The target was a STAS/SEC14 domain-containing protein from Pontimicrobium aquaticum: MNKTKNSYYHDSNASFNFPWGGLYFYEDFVISEISEGVVLGRSQFLEAMNLANDYFGIEKPYGLISNRVNSYSINLPELMPIAKKFGDLRLNAVVLHSGIGYENFEIEKRLLKFKGEVFFDLDQAVNWIIKEIRIYL

The starting design was a 70-residue minibinder: MEVYISVERNGGRKFLVIADRDMSIRIPLNASERIRRRVRSLLSESKSFREVFEENGITLEELIERVLSQ

The predicted pose of the binder on its target:
Amino acid sequence: MNKTKNSYYHDSNASFNFPWGGLYFYEDFVISEISEGVVLGRSQFLEAMNLANDYFGIEKPYGLISNRVNSYSINLPELMPIAKKFGDLRLNAVVLHSGIGYENFEIEKRLLKFKGEVFFDLDQAVNWIIKEIRIYL
Amino acid sequence: MEVYISVERNGGRKFLVIADRDMSIRIPLNASERIRRRVRSLLSESKSFREVFEENGITLEELIERVLSQ
């Protein structure tokens, strides 16, 4: 079981926890933490994106923060064709916690055409999202 | 654990908490209909929750309303 010292999990407006990971919703963004050892595929990705779209609605821009505290992998062949289907929100942040994680993410970034920012500290990603979302609103 | 549904208080706010063996959900009592519909969809795929609804002859919405009404 992974633990976090980040208070955002205790202060979130809503949370959904599945065997594959947790989603923690705030007013303008959602933080995801995928579980250790998961291979994130089509079904988990769609469930997460459908939840976010239902939570925020289609008219409100929102931020996505992928906090990669655990080691997991992405089924790129499954995700590449569907990522664009959900894809007009531009405030994406990925928080990485290791150099190996960074190298793996650079490959994912190109293949999924990631358009966001990379951080090495969750609080910095949250602050960036909060500041940037004001521009879109 | 089979199923769990309750109202919890945190920081002066009330939350609907719903869980089975595989998932847990915490949403504000004033959550939008979009989120409530999504939650209903998630619970409809839960064998444990389907058994509760069938054995008691109630819908998910009826169960939530009973919890919310005290």

All structures and binding outcomes described here were computed, and none was measured.

The site combined a target strand, N13 to F18, with neighbouring loops and a helical surface from E47 to Y55. The binder's third strand paired with the target strand through backbone hydrogen bonds at binder positions 24 and 26. Its first helix lay against the target's helical surface and the rings of target F16 and F18. Each mutant was compared with the parent sequence, the best design up to that point.

## Mutant 1

Within the binder, S24E, I35L and V52A left predicted affinity about the same. In the third strand, E24 kept serine's backbone bond to target N17. In the first helix, L35 touched target Y55 but no longer D54, while second-helix position 52 stayed outside the interface. The parent sequence was retained.

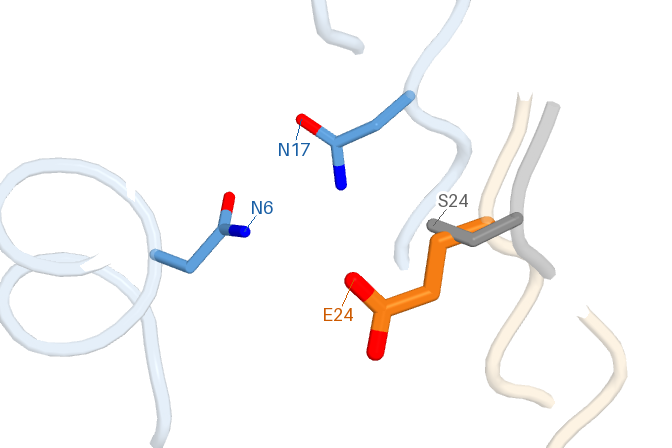
S24E near target N6 and N17, with the old side chain gray, the new one orange and target residues blue. These views use one predicted model apiece and draw its polar contacts as dashes; the text counts only contacts that most of the models share.

## Mutant 2

The binder with P28N and R38Q was a far weaker predicted hit. Strand residue N28 gained a backbone bond to target N13, which proline could not donate. In the first helix, glutamine reduced the salt bridge with target D54 to a neutral hydrogen bond and lost target N50. Several peripheral contacts also disappeared, and the mutant was discarded.

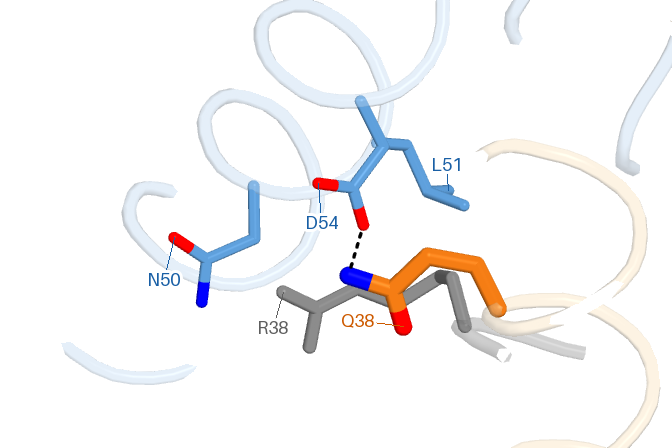
R38Q beside target N50, L51 and D54.

## Mutant 3

The S24L, R26L and I35W mutant was predicted to bind far less strongly and was dropped. It could not be placed reliably on the target. Leucine could not reproduce the side-chain hydrogen bonds from strand residue R26 to target S12, and tryptophan may have crowded target D54 and Y55.

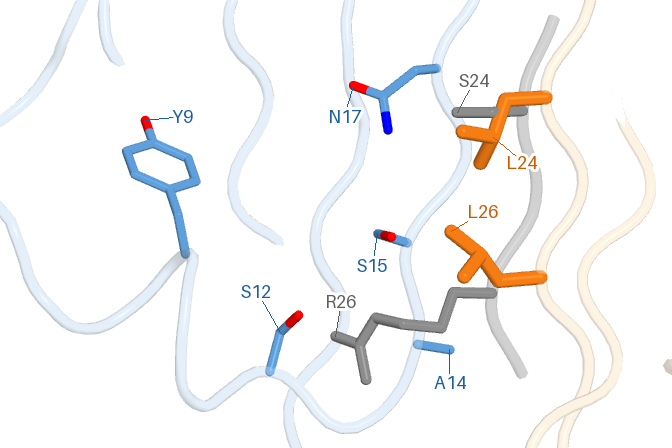
R26L and S24L laid onto the parent's pose, near target S12, S15 and N17.

## Mutant 4

The binder was changed by N10H, S24E and I35L, and predicted binding improved. In the first strand, asparagine had only grazed target H10, whereas histidine rested against it and hydrogen-bonded to its backbone. E24 added a hydrogen bond to target Y9, and L35 exchanged target D54 for F16 while keeping Y55, a natural setting for leucine.

Mutant 1 had shared the last two mutations without benefit, which pointed toward N10H, although that mutant also carried V52A. This became the parent sequence.

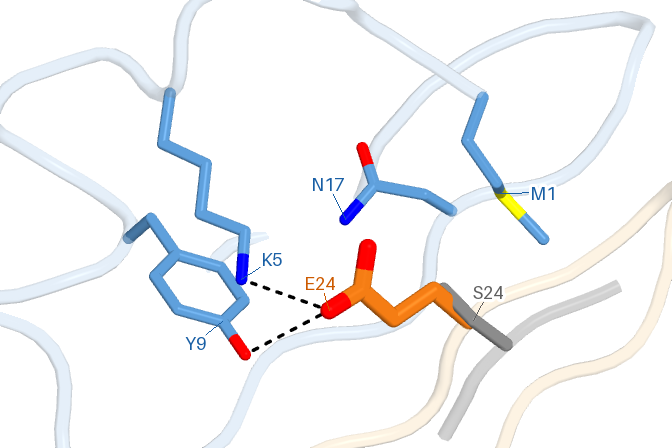
S24E among target M1, K5, Y9 and N17.

## Mutant 5

With M23F, R26K and R38Y, modelled binding weakened sharply. Strand residue F23 still met target F18, but K26 exchanged arginine's contacts with target Y9 and S12 for a bond to the backbone of target H10. Y38 reached target F16 and E47 at the expense of the D54 salt bridge. The new contacts apparently did not compensate, and the parent sequence stood.

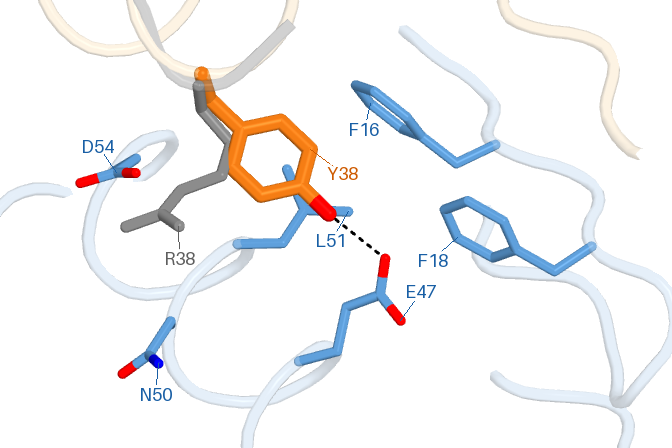
R38Y with target F16, E47, L51 and D54.

## Mutant 6

The D22Q, I27A and R38K mutations greatly decreased predicted affinity and were rejected. Loop residue 22 loosened its contact with target P19, and alanine in the third strand was too short to reach target F16. K38 remained beside target D54 but formed no salt bridge, suggesting that charge alone did not replace arginine's reach and geometry.

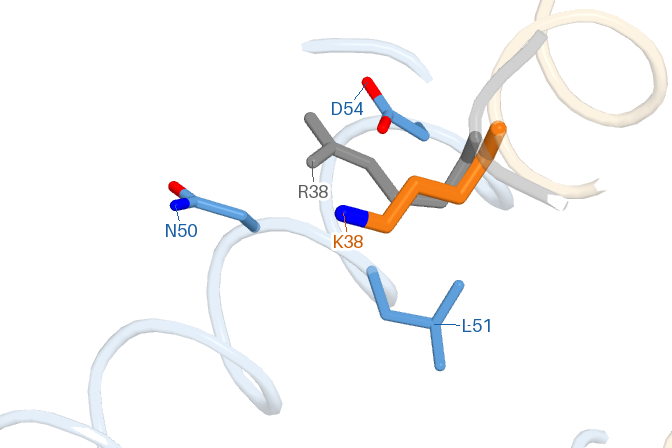
R38K beside target N50, L51 and D54.

## Mutant 7

The binder with G11K and N56L was a comparable hit in the predictions. Lysine gave a previously unengaged loop position a salt bridge to target D11, while second-helix position 56 stayed clear of the target. An exposed ion pair may gain little over hydration of its separate charges. Neither mutation was kept.

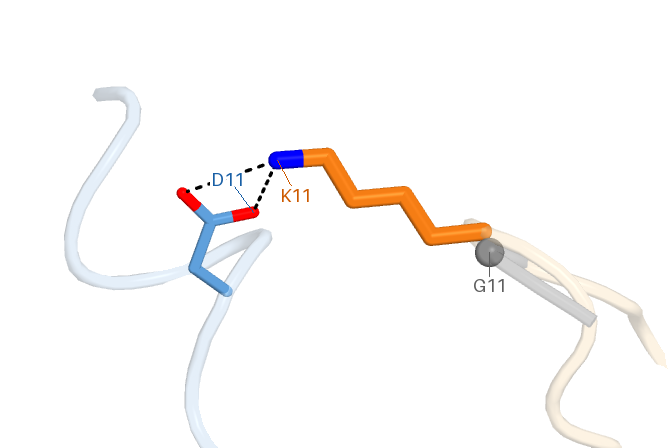
G11K next to target D11.

## Mutant 8

The M23F, I27W and R34N mutant was expected to bind less strongly. F23 preserved contact with target F18, as first-helix residue N34 did with target D54. Tryptophan, however, lost isoleucine's contact with target F16 and only brushed target N13 and A14, so its ring probably fitted poorly. The parent sequence was retained.

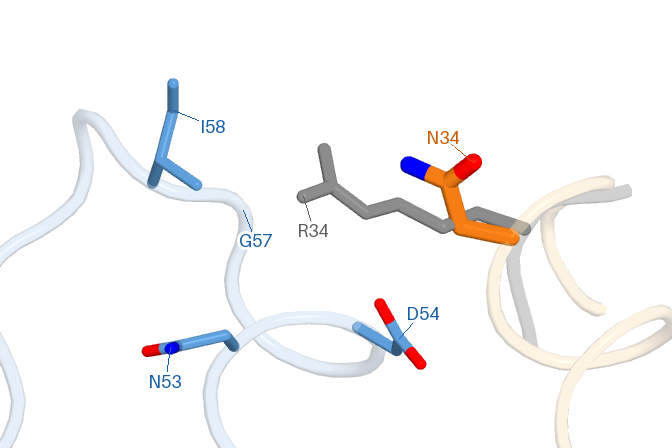
R34N near target N53, D54, G57 and I58.

## Mutant 9

The mutations D22E, M23S and L35E brought severe predicted impairment and were discarded. No dependable binding arrangement emerged. Serine removed most of the side chain that had covered target F18, and glutamate put a charge where leucine had met target F16 and Y55. Both plausibly undermined the nonpolar centre of the interface.

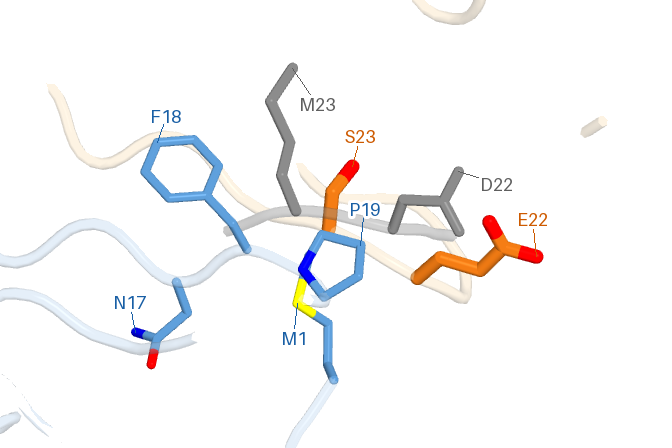
D22E and M23S laid onto the parent's pose, near target N17, F18 and P19.

## Mutant 10

When M23L and L60A were applied, modelled binding strengthened. Leucine took over methionine's contact with target F18, and third-helix position 60 remained off the interface. Binder R26 regained a hydrogen bond to target S12, while binder H10 lost its close fit against target H10. The less flexible leucine may have suited the ring, but the contacts did not clearly explain the gain. Both mutations entered the parent sequence.

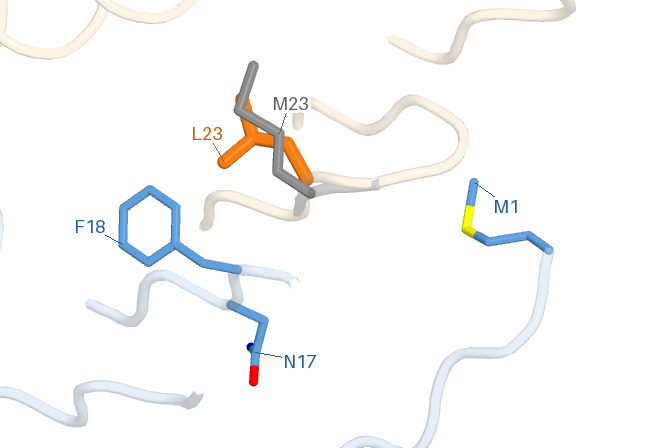
M23L near target M1, N17 and F18.

## Mutant 11

Within the first helix, R38Y and L42V decreased predicted affinity. Tyrosine again traded the salt bridge with target D54 for contacts with target F16 and E47. The shorter V42 reached neither target F16 nor F18, and binder L23 also lost F18, probably leaving that ring poorly covered. The mutant was dropped.

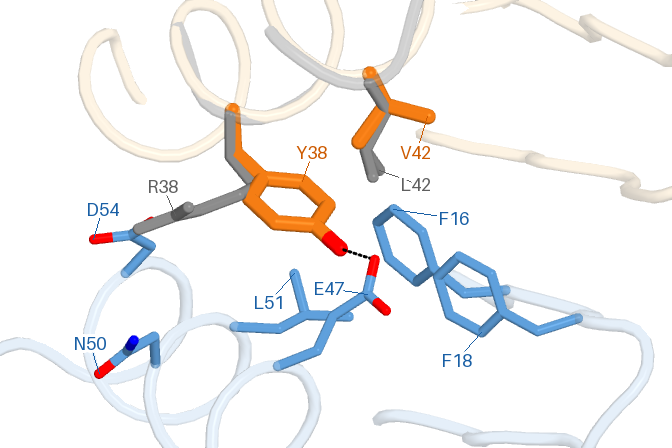
R38Y and L42V with target F16, F18, E47 and D54.

## Mutant 12

The binder with I25L, R26G and R34K was a much weaker predicted hit and was set aside. L25 and K34 kept their respective contacts with target F16 and D54, but the binder shifted on the target. G26 preserved backbone pairing with target S15 while losing the bonds to target S12. Glycine's flexibility may also have loosened the strand.

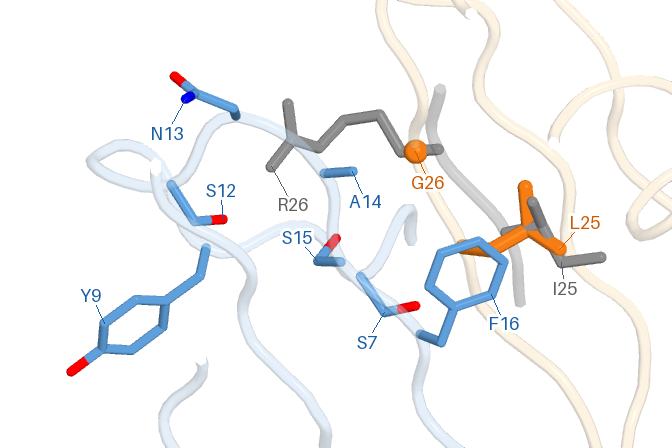
R26G and I25L along target S12 to F16.

## Mutant 13

The I25P and R38Y mutant was computed to bind far less strongly and was rejected. Its position on the target was uncertain. The other Y38 mutants had still docked, which implicated proline: it lacks an amide hydrogen and probably distorted the pairing strand where isoleucine had met target F16.

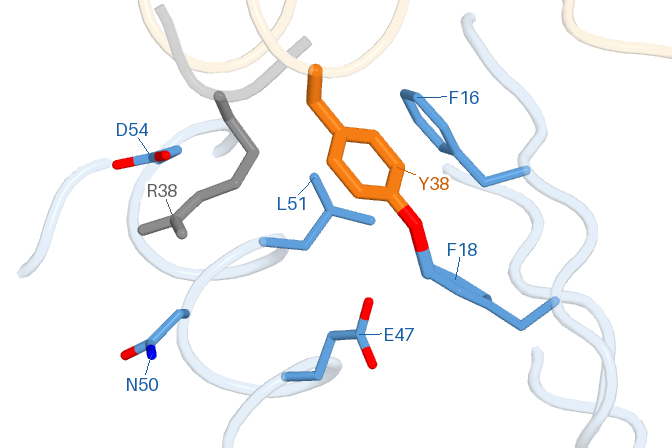
R38Y near target F16, E47, L51 and D54.

## Mutant 14

The binder was changed by M1G, R13K and E51K, with no net effect predicted. The amino-terminal residue and second-helix position 51 were outside the interface before and after. In the second strand, K13 lost arginine's hydrogen bond to target N13, which therefore seemed dispensable. The parent sequence was unchanged.

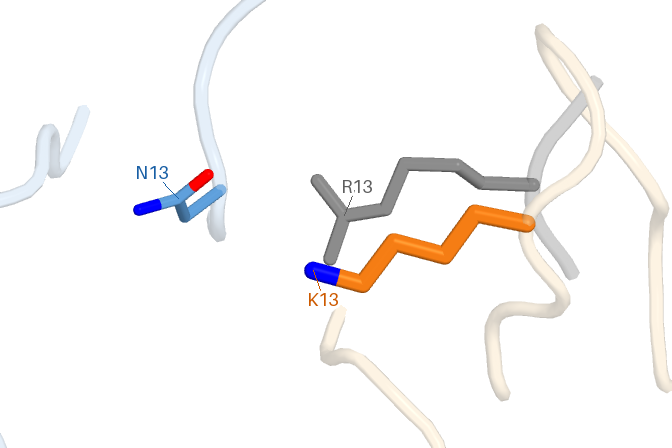
R13K next to target N13.

## Mutant 15

With R21H and E24Q, modelled binding remained about the same. Loop position 21 engaged the target in neither form. Q24 gave up the parent's salt bridge to target K5 but rested against target N17 and kept the backbone bond to it, suggesting that the charge was optional. Neither mutation was adopted.

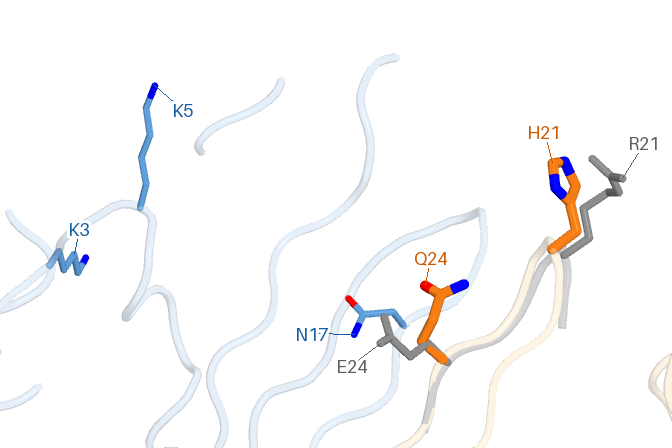
E24Q and R21H near target K3, K5 and N17.

## Mutant 16

The L23M and R38L mutations lowered predicted affinity and were not kept. The restored methionine still touched target F18. L38 lay against target L51 and D54 but offered the carboxylate no charged partner. The lost salt bridge was a likely cause, although the reversion at position 23 may have contributed.

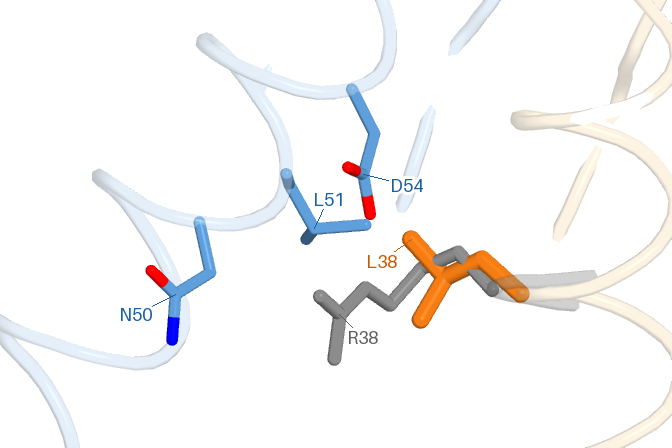
R38L beside target N50, L51 and D54.

## Mutant 17

The binder with A19G, L35D and L42A was a far weaker predicted hit and was discarded. No convincing complex was obtained. Aspartate brought a charge toward target F16 and Y55, while alanine withdrew nonpolar surface from target F16 and F18. Position 19 had not engaged the target, but glycine there might have destabilized the second strand.

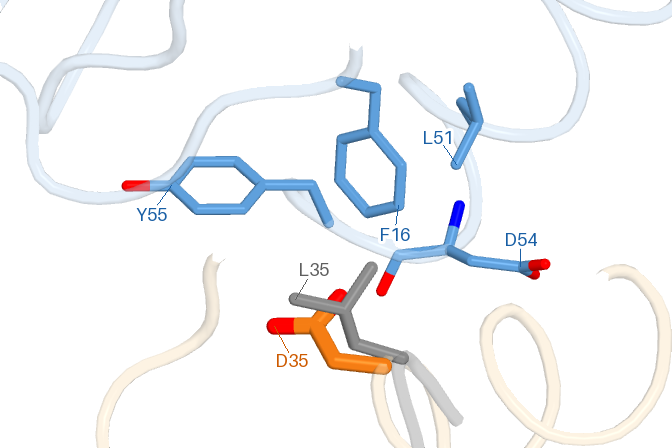
L35D laid onto the parent's pose, near target F16, L51, D54 and Y55.

## Mutant 18

The R26Y and R34Y mutant was expected to bind less strongly. Y34 kept contact with target D54, though without a complementary charge. Y26 maintained strand pairing with target S15 but lost the bonds to target S12, which arginine's flexible array of donors seemed better able to make. The parent sequence stood.

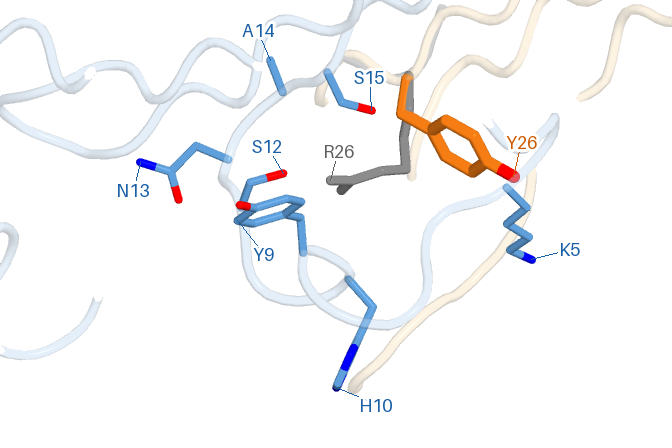
R26Y near target Y9, S12 and S15.

## Mutant 19

The binder was changed by E24R and R38Q, and predicted binding was impaired. R24 kept its backbone bond to target N17 and turned from target K5 to Y9. Q38 again made only a neutral hydrogen bond to target D54. Because losing the K5 pairing had been tolerated before, position 38 was the likelier cause. The mutant was rejected.

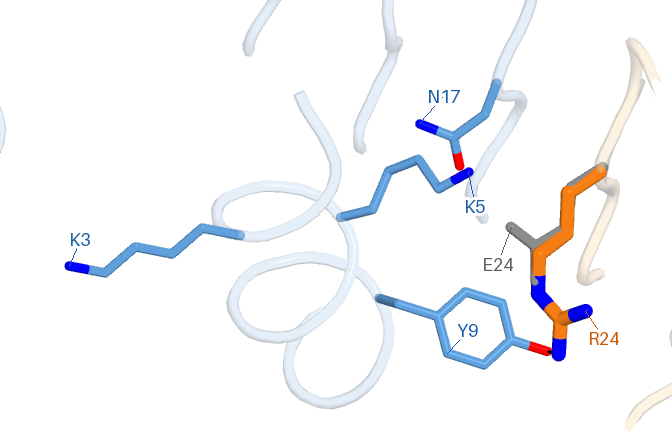
E24R among target K3, K5, Y9 and N17.

## The final design

The best design was mutant 10, which carried N10H, M23L, S24E, I35L and L60A. It was predicted to bind far better than the start, with a confidently modelled interface.

Its sequence was: MEVYISVERHGGRKFLVIADRDLEIRIPLNASERLRRRVRSLLSESKSFREVFEENGITAEELIERVLSQ

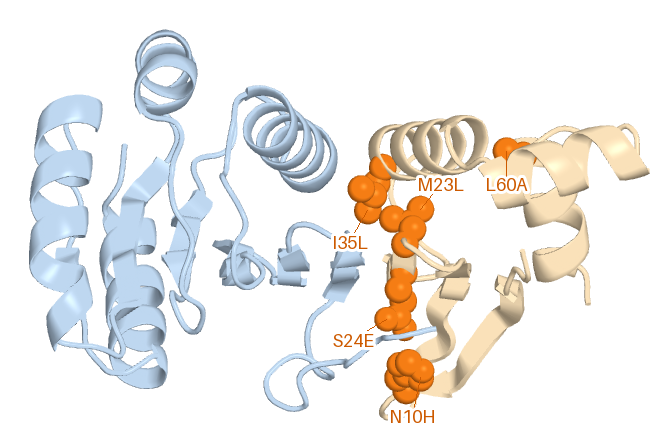
The final complex, with the target pale blue, the binder pale orange and the mutated side chains as orange spheres.

Mutations always came in groups, so individual preferences remained inferences. The predictions favored an intact third strand, with binder positions 24 and 26 pairing with target N17 and S15. Alongside it, they favored aliphatic side chains over the target's aromatic rings: binder L23 and L42 on F18, and I25, I27, L35, V39 and L42 on F16, with L35 also meeting Y55.

Among polar residues, the predictions favored arginine at binder position 38, opposite target D54, and at 26, beside target S12. Every mutant that replaced either fared worse. Histidine at binder position 10 was a plausible asset, whereas the side-chain bonds from positions 11, 13 and 24 appeared optional.

The predictions disfavored proline or glycine in the pairing strand, acidic residues at position 35, tryptophan at 27 or 35, and smaller side chains at 23, 27 or 42.